A leucine on one of the target's helices sits amid the binding site, offering a hydrophobic side chain. The target is a carrier domain-containing protein from Pseudomonas, and the binder is a helical minibinder of 82 residues.

Target sequence: MEDTVLKLIEEAMEAGEGTLSKEQSLDWDSIAVLTFMSLANERLDKNLSANRLNACKSVDDVIGLVTES

Starting binder: SSRTERLEQIRAVKKILDKYVKQLREEVKENPEEVDVDEIVEEALKEIDKLLAGSKPKFVDMAKEVAKLVIEQAYEKAIKAQ

This is the structural model for those sequences.
């Protein structure tokens, strides 16, 4: 699950595969947030809150959010 | 719909949001006490409904949620900068 979420974050940010790590601070804009919400719904069947995703400060935060829902 | 279509739609949403954020910043600078954030949000959401006519309802909902968040945060940031 964690590796899957990491790859979706990389896709949403157009960051290139394998360029991010779990501990990395996350600096993403609203377009990346929307893209990630769409990917998570489509591929993981997750319905994530834009407000909560926007509050995430690291890749690890996003992974935690996806796994709790 | 395809990955390319989704990306095109998301970029079009971005263009709408950039327009309304720019308008919001100008209005706050000129007359902060008369800015109606809810009205600006409503207008942006109407444009998104038009743009995304025929799209999956869940995607439209996600786009609207993000749009409201973006515009409201831009307002709070603009007011704080006054």
């Amino acid at each position: 699950m964690e590796d899957t979420v990491l790859k979706l974050i990389e896709e949403a940010m157009e960051a290139g595969e394998g360029t991010l790590s779990k501990e990395q601070s996350l600096d993403w804009d609203s377009i990346a947030v929307l893209t990630f919400m769409s990917l998570a719904n489509e591929r993981l069947d997750k319905n994530l809150s834009a407000n909560r995703l926007n509050a995430c400060k690291s890749v690890d935060d996003v992974i935690g959010l996806v796994t709790e829902s | 719909s395809s990955r390319t279509e989704r990306l095109e739609q998301i970029r079009a949403v971005k263009k709408i949001l950039d327009k309304y954020v720019k308008q919001l910043r100008e209005e706050v600078k000129e007359n902060p006490e008369e800015v109606d954030v809810d009205e600006i949000v409503e207008e942006a959401l109407k444009e998104i409904d038009k743009l995304l006519a025929g799209s999956k309802p869940k995607f439209v909902d996600m786009a609207k949620e993000v749009a409201k968040l973006v515009i409201e945060q831009a307002y709070e940031k603009a007011i704080k900068a006054q």

That leucine is the target's Leu34. From binder helix 1, Ile10 rests on it, Lys14 lies against target Ile31, and Arg3 and Arg6 form salt bridges with target Glu11 and Glu42, respectively. Binder helix 3 contributes Phe59, Met62, Ala63, Glu65, Val66 and Leu69. Every structure and binding outcome here is computed, not measured. Each trial makes substitutions in the best binder so far, called the reference.

What happens when F59E/M62K puts opposite charges on helix 3?

Result: The variant underperforms badly in silico and has no reliable pose. In the reference, Phe59 covers target Leu34 and Ser38, while Met62 lies across target Met37, Ser38 and Asn41. Charged groups are costly to strip of water, so either substitution could spoil this packing.

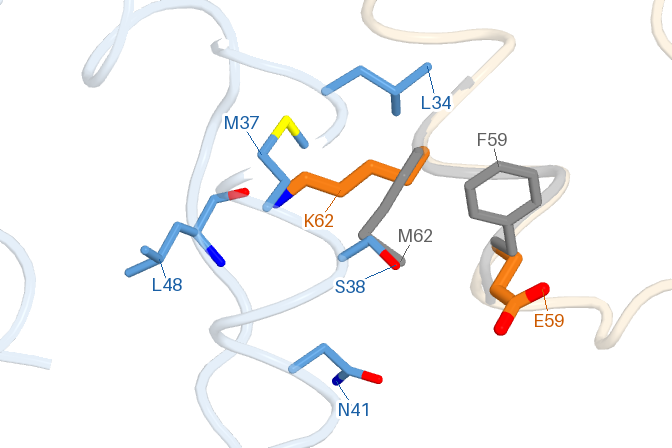
F59E/M62K laid onto the reference pose near target Leu34, Met37 and Ser38, with old side chains gray, new ones orange and target residues blue. In every panel, a dashed line is a polar contact in that particular model; the text goes by what most predictions agree on, which may be fewer bonds.

How does R3K/I10V/A63M fare, keeping each residue's chemical class?

Result: Predicted binding is far weaker, and the pose is uncertain. Valine shortens Ile10, which spans target Ile31, Leu34 and Thr35, and methionine may crowd the spot where Ala63 meets target Leu34. Lysine might also alter the salt bridge to target Glu11.

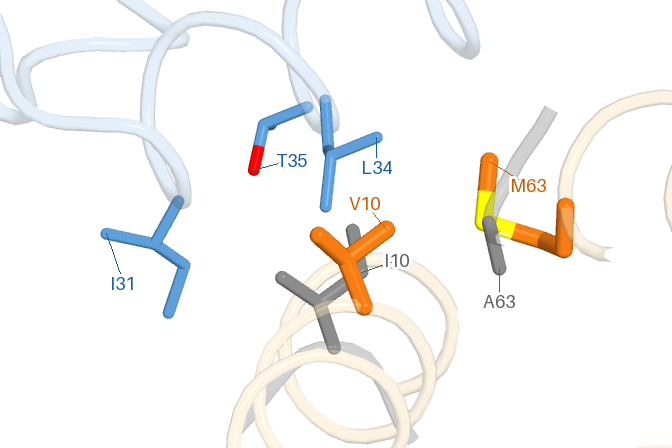
I10V and A63M beside target Ile31, Leu34 and Thr35.

What comes of E65D/Q73L, a shorter acid and a new leucine on helix 3?

Result: This design outperforms the start in silico and becomes the reference. Like the glutamate, Asp65 rests on target Ala50 and hydrogen-bonds to its backbone, while binder position 73 still only grazes target Asn54. A shorter side chain may lose less freedom on binding, but the unchanged contacts cannot say which substitution helps.

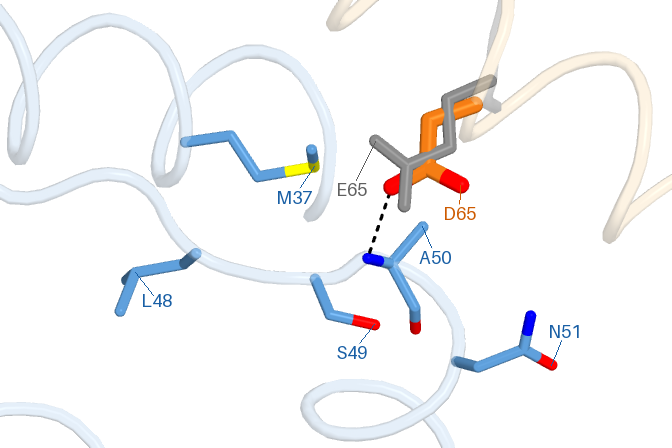
E65D beside target Leu48, Ser49, Ala50 and Asn51.

And K58T/M62R/V66I, all along helix 3?

Result: It is predicted to bind much more weakly, with no dependable placement. Lys58 only brushes target Asn41 and Asn47, whereas Val66 sits on target Leu34 and Met37, next to the binder's Met62. Arginine's charge in that nonpolar patch is a plausible cause, though it is not tested alone.

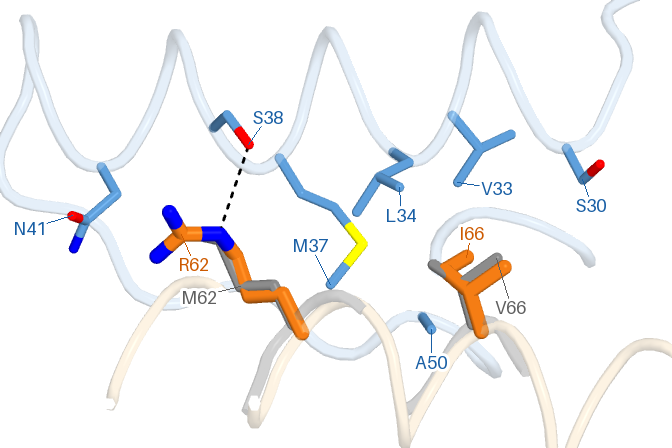
M62R and V66I near target Leu34, Met37, Ser38 and Asn41.

What does L51A/G54K/D61E do, spanning helix 2, the following loop and helix 3?

Result: The design is predicted to bind more tightly, and all three substitutions carry into the new reference. None of these positions keeps steady contact with the target, before or after. Elsewhere, binder Arg6 gains a salt bridge to target Glu11 and binder Val13 settles on target Leu34, perhaps through a small adjustment of the helices.

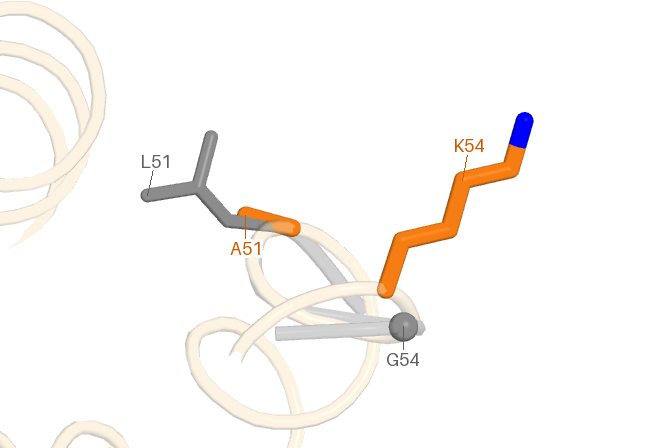
L51A and G54K, with no target residue near enough to draw.

Does K58R/D65V, which puts a nonpolar side chain by a target loop, change matters?

Result: It underperforms in silico. Val65 loses the hydrogen bond to the backbone of target Ala50 and hardly reaches that residue, while Arg58 stays as peripheral as the lysine. Binder Ile10 and Leu69 also slip off target Ile31 and Asn51, respectively. Valine's lack of a polar group is a likely contributor.

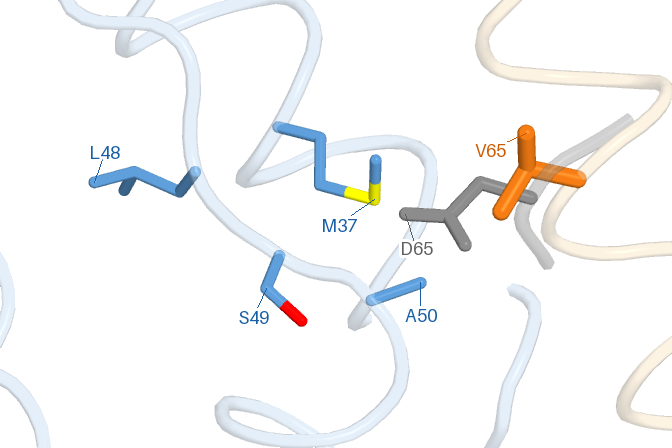
D65V beside target Met37, Leu48, Ser49 and Ala50.

How about I10V/K58H/V66I, which trims one branched side chain and extends another?

Result: Predicted binding weakens. Val10 keeps target Ile31 and Leu34 but loses Thr35, Ile66 adds target Val33 and Ala50, and His58 remains marginal. The lost reach at position 10 may outweigh the added packing, or the isoleucine may fit awkwardly.

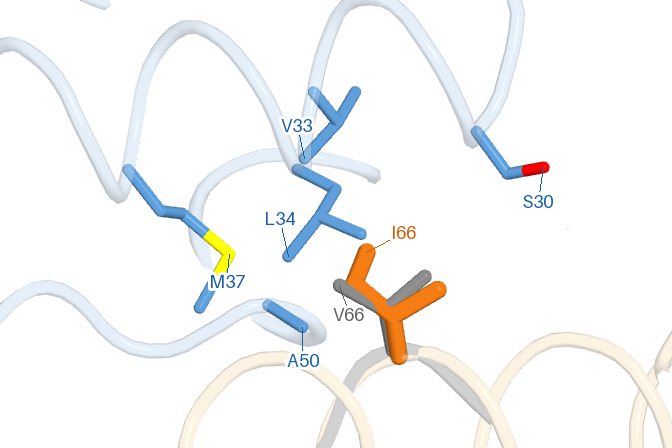
V66I among target Ser30, Val33, Leu34, Met37 and Ala50.

What if M62R/D65E pairs arginine with the original glutamate?

Result: The variant underperforms by a wide margin in silico, and its pose is unresolved. Glutamate at position 65 bonds to the backbone of target Ala50 in the starting design, so suspicion falls mainly on arginine replacing methionine against target Met37.

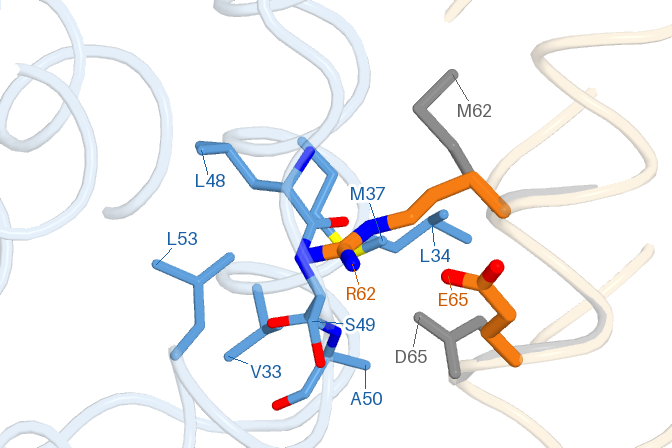
M62R/D65E laid onto the reference pose near target Leu34, Met37 and Ala50.

Where does S2H/A63V/D65W lead, with each side chain enlarged?

Result: Binding is expected to be far weaker, and no trustworthy complex emerges. Ser2 and Ala63 only skim target Glu42 and Leu34, respectively. Tryptophan cannot accept a hydrogen bond as Asp65 can, and valine suits a helix less well than alanine, so both may contribute.

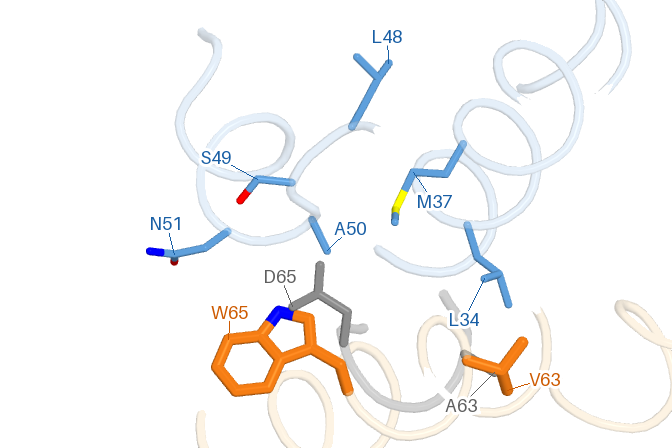
D65W and A63V near target Leu34, Met37 and Ala50.

What follows from R6I/F59L/V66T, which touches both contacting helices?

Result: In silico, it underperforms heavily. Ile6 lies against target Leu39 and Glu42 but cannot make arginine's salt bridges to target Glu11 and Glu42. Leu59 loses target Leu34, and Thr66 meets target Ser30 and Leu34 but leaves Met37. Binder Asp65 also loses its hydrogen bond. Binder Arg3 pairs with target Glu11 again, apparently too little compensation.

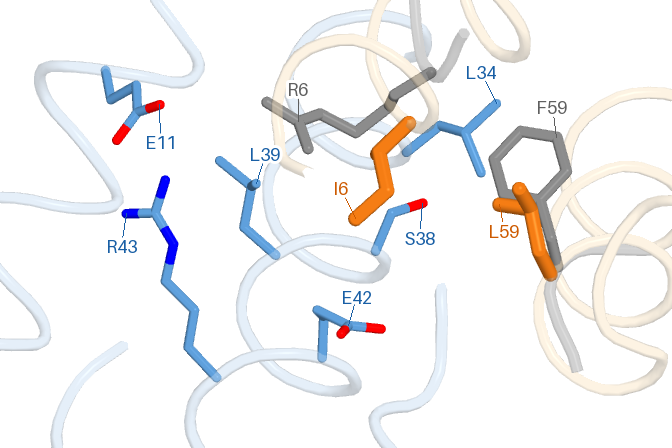
R6I and F59L near target Glu11, Leu34, Ser38, Leu39 and Glu42.

How does the site take I10Y/A63V/V66Y, which brings in two aromatic rings?

Result: Modelled binding is much weaker, with no settled pose. Ile10 and Val66 both press on target Leu34 in the reference, with Ala63 close by. Enlarging them all probably overfills the space around that leucine.

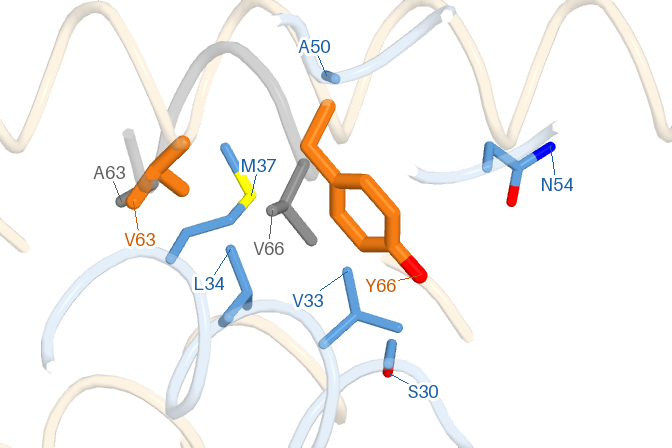
V66Y and A63V near target Val33, Leu34, Met37 and Ala50.

And if the rings both go on helix 1, as in I10W/V13F?

Result: This too underperforms greatly in silico, and the binder cannot be placed reliably. Ile10 and Val13 share target Leu34, and large, rigid rings in their place may hold the helices apart.

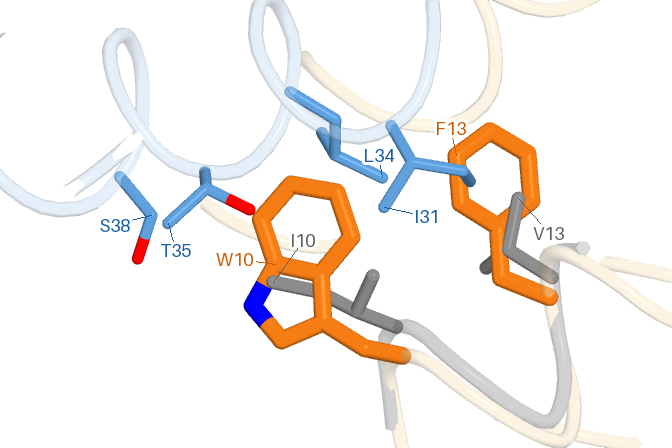
I10W/V13F laid onto the reference pose near target Ile31, Leu34, Thr35 and Ser38.

What about K14A/K58H/M62K, which removes two lysines and adds another?

Result: Predicted affinity drops sharply, leaving the pose in doubt. Alanine lacks the long chain that Lys14 lays on target Ile31, and Lys62 again directs a charge toward target Met37. Every variant charged at position 62 fares very poorly, which suggests a need for methionine's nonpolar chain without isolating it.

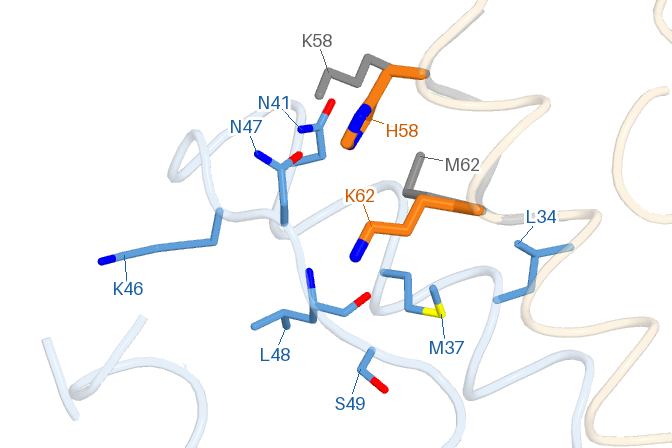
M62K and K58H laid onto the reference pose near target Met37, Asn41 and Asn47.

What is the effect of K14H/L73F, at the edges of the interface?

Result: The design is predicted to bind more weakly. His14 keeps target Ile31 and adds hydrogen bonds to its backbone and to target Ser30, while Phe73 loses the light touch on target Asn54. These contacts do not readily explain the decline, although new hydrogen bonds need not repay the cost of displacing water.

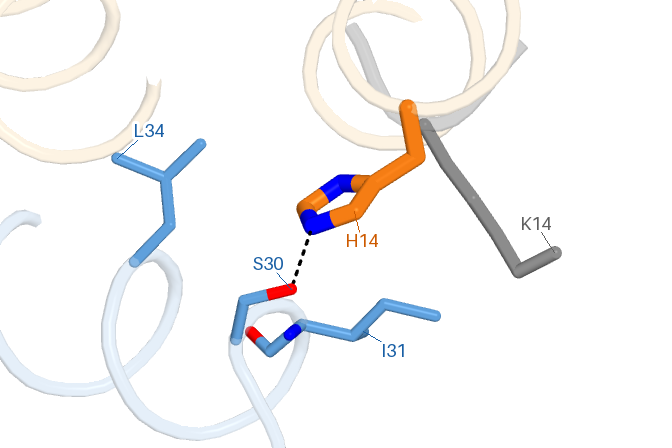
K14H beside target Ser30, Ile31 and Leu34.

How does S2A/D65L compare, given that leucine resembles aspartate in shape?

Result: It underperforms the reference in silico. Leu65 has no lasting target contact, so the bond to target Ala50 is gone, and Ala2 gives up only a faint contact with target Glu42. As with valine, the missing polar group seems the likelier cause.

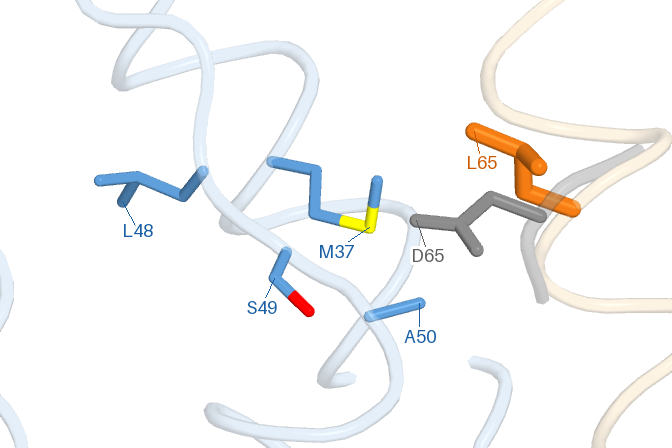
D65L beside target Met37, Leu48, Ser49 and Ala50.

What happens with R6Y/D65G/L69H, on opposite sides of the site?

Result: Computed binding is far weaker, and no clear arrangement is found. The substitutions remove Arg6's charge, Asp65's hydrogen-bonding group and the leucine that covers target Ala50, Asn51 and Asn54. Glycine may also loosen helix 3.

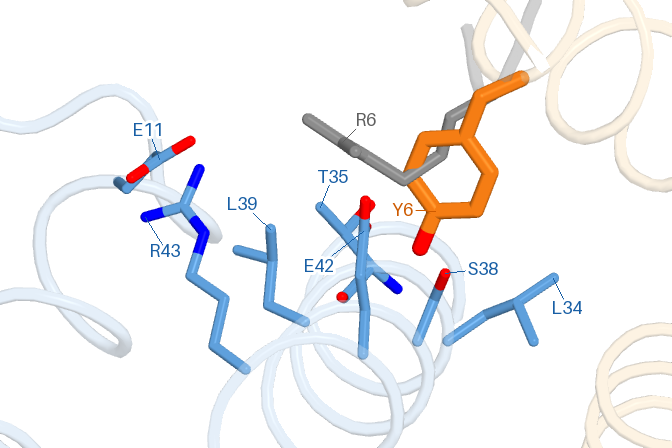
R6Y laid onto the reference pose near target Glu11, Leu39, Glu42 and Arg43.

What does R6I/K14E/A63H do by making helix 1 less positive?

Result: The variant underperforms severely in silico, without a credible pose. Isoleucine cannot pair with target Glu11 and Glu42, glutamate offers target Ile31 a shorter nonpolar stem than lysine, and histidine may crowd target Leu34. Any of these could be responsible.

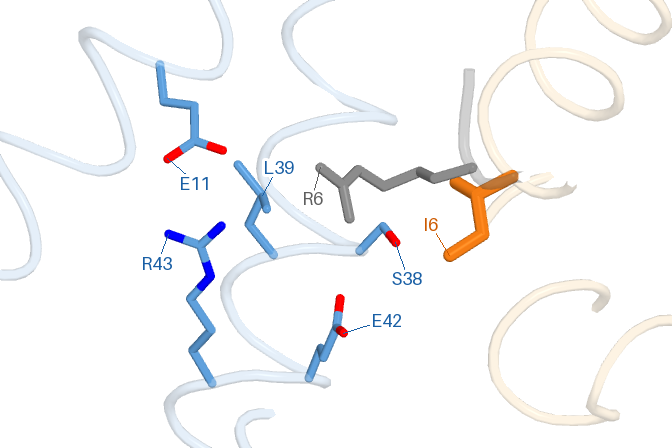
R6I laid onto the reference pose near target Glu11, Leu39, Glu42 and Arg43.

How does K14Y/L69I/L73F fare, with two rings and an isomer of leucine?

Result: It is predicted to bind much more weakly. Tyr14 stays on target Ile31, but binder Ile10 comes off it. Ile69 keeps target Ala50 and Asn51, yet both it and Phe73 lose target Asn54. These modest shifts only partly account for so large a fall.

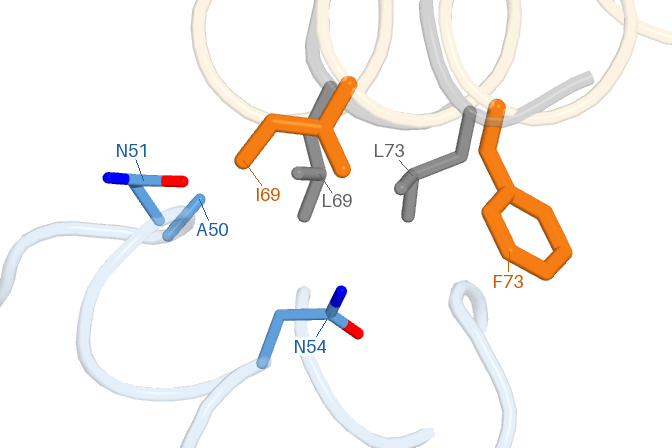
L69I and L73F near target Ala50, Asn51 and Asn54.

The best design overall is the reference from the fifth trial, L51A/G54K/D61E/E65D/Q73L, which outperforms the start in silico.

Final binder: SSRTERLEQIRAVKKILDKYVKQLREEVKENPEEVDVDEIVEEALKEIDKALAKSKPKFVEMAKDVAKLVIELAYEKAIKAQ

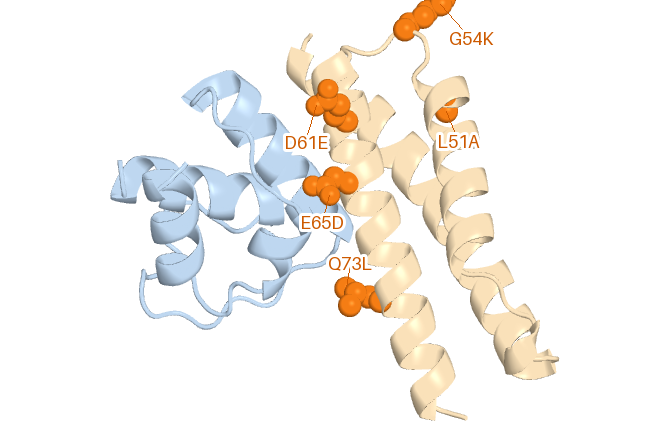
The final complex, with the target pale blue, the binder pale orange and side chains that differ from the start as orange spheres.

What, then, does this target want? The predictions favor a close-fitting nonpolar cover over target Ile31, Leu34 and Met37. The binder supplies it with medium-sized branched residues at Ile10, Val13 and Val66, a ring at Phe59 and a flexible, uncharged Met62, with a small Ala63 alongside.

Around that core, they favor a positive binder Arg6 facing target Glu11 and Glu42, the long stem of binder Lys14 on target Ile31, and binder Leu69 reaching across target Ala50, Asn51 and Asn54. Binder position 65 does best with an acid, aspartate in the final design, that can hydrogen-bond to the backbone of target Ala50. Positions outside the interface can also improve predicted binding.

The predictions argue against charge at binder positions 59 and 62, added bulk around target Leu34, and loss of the polar contacts at binder positions 6 and 65. Because every trial combines substitutions, each of these preferences remains an inference.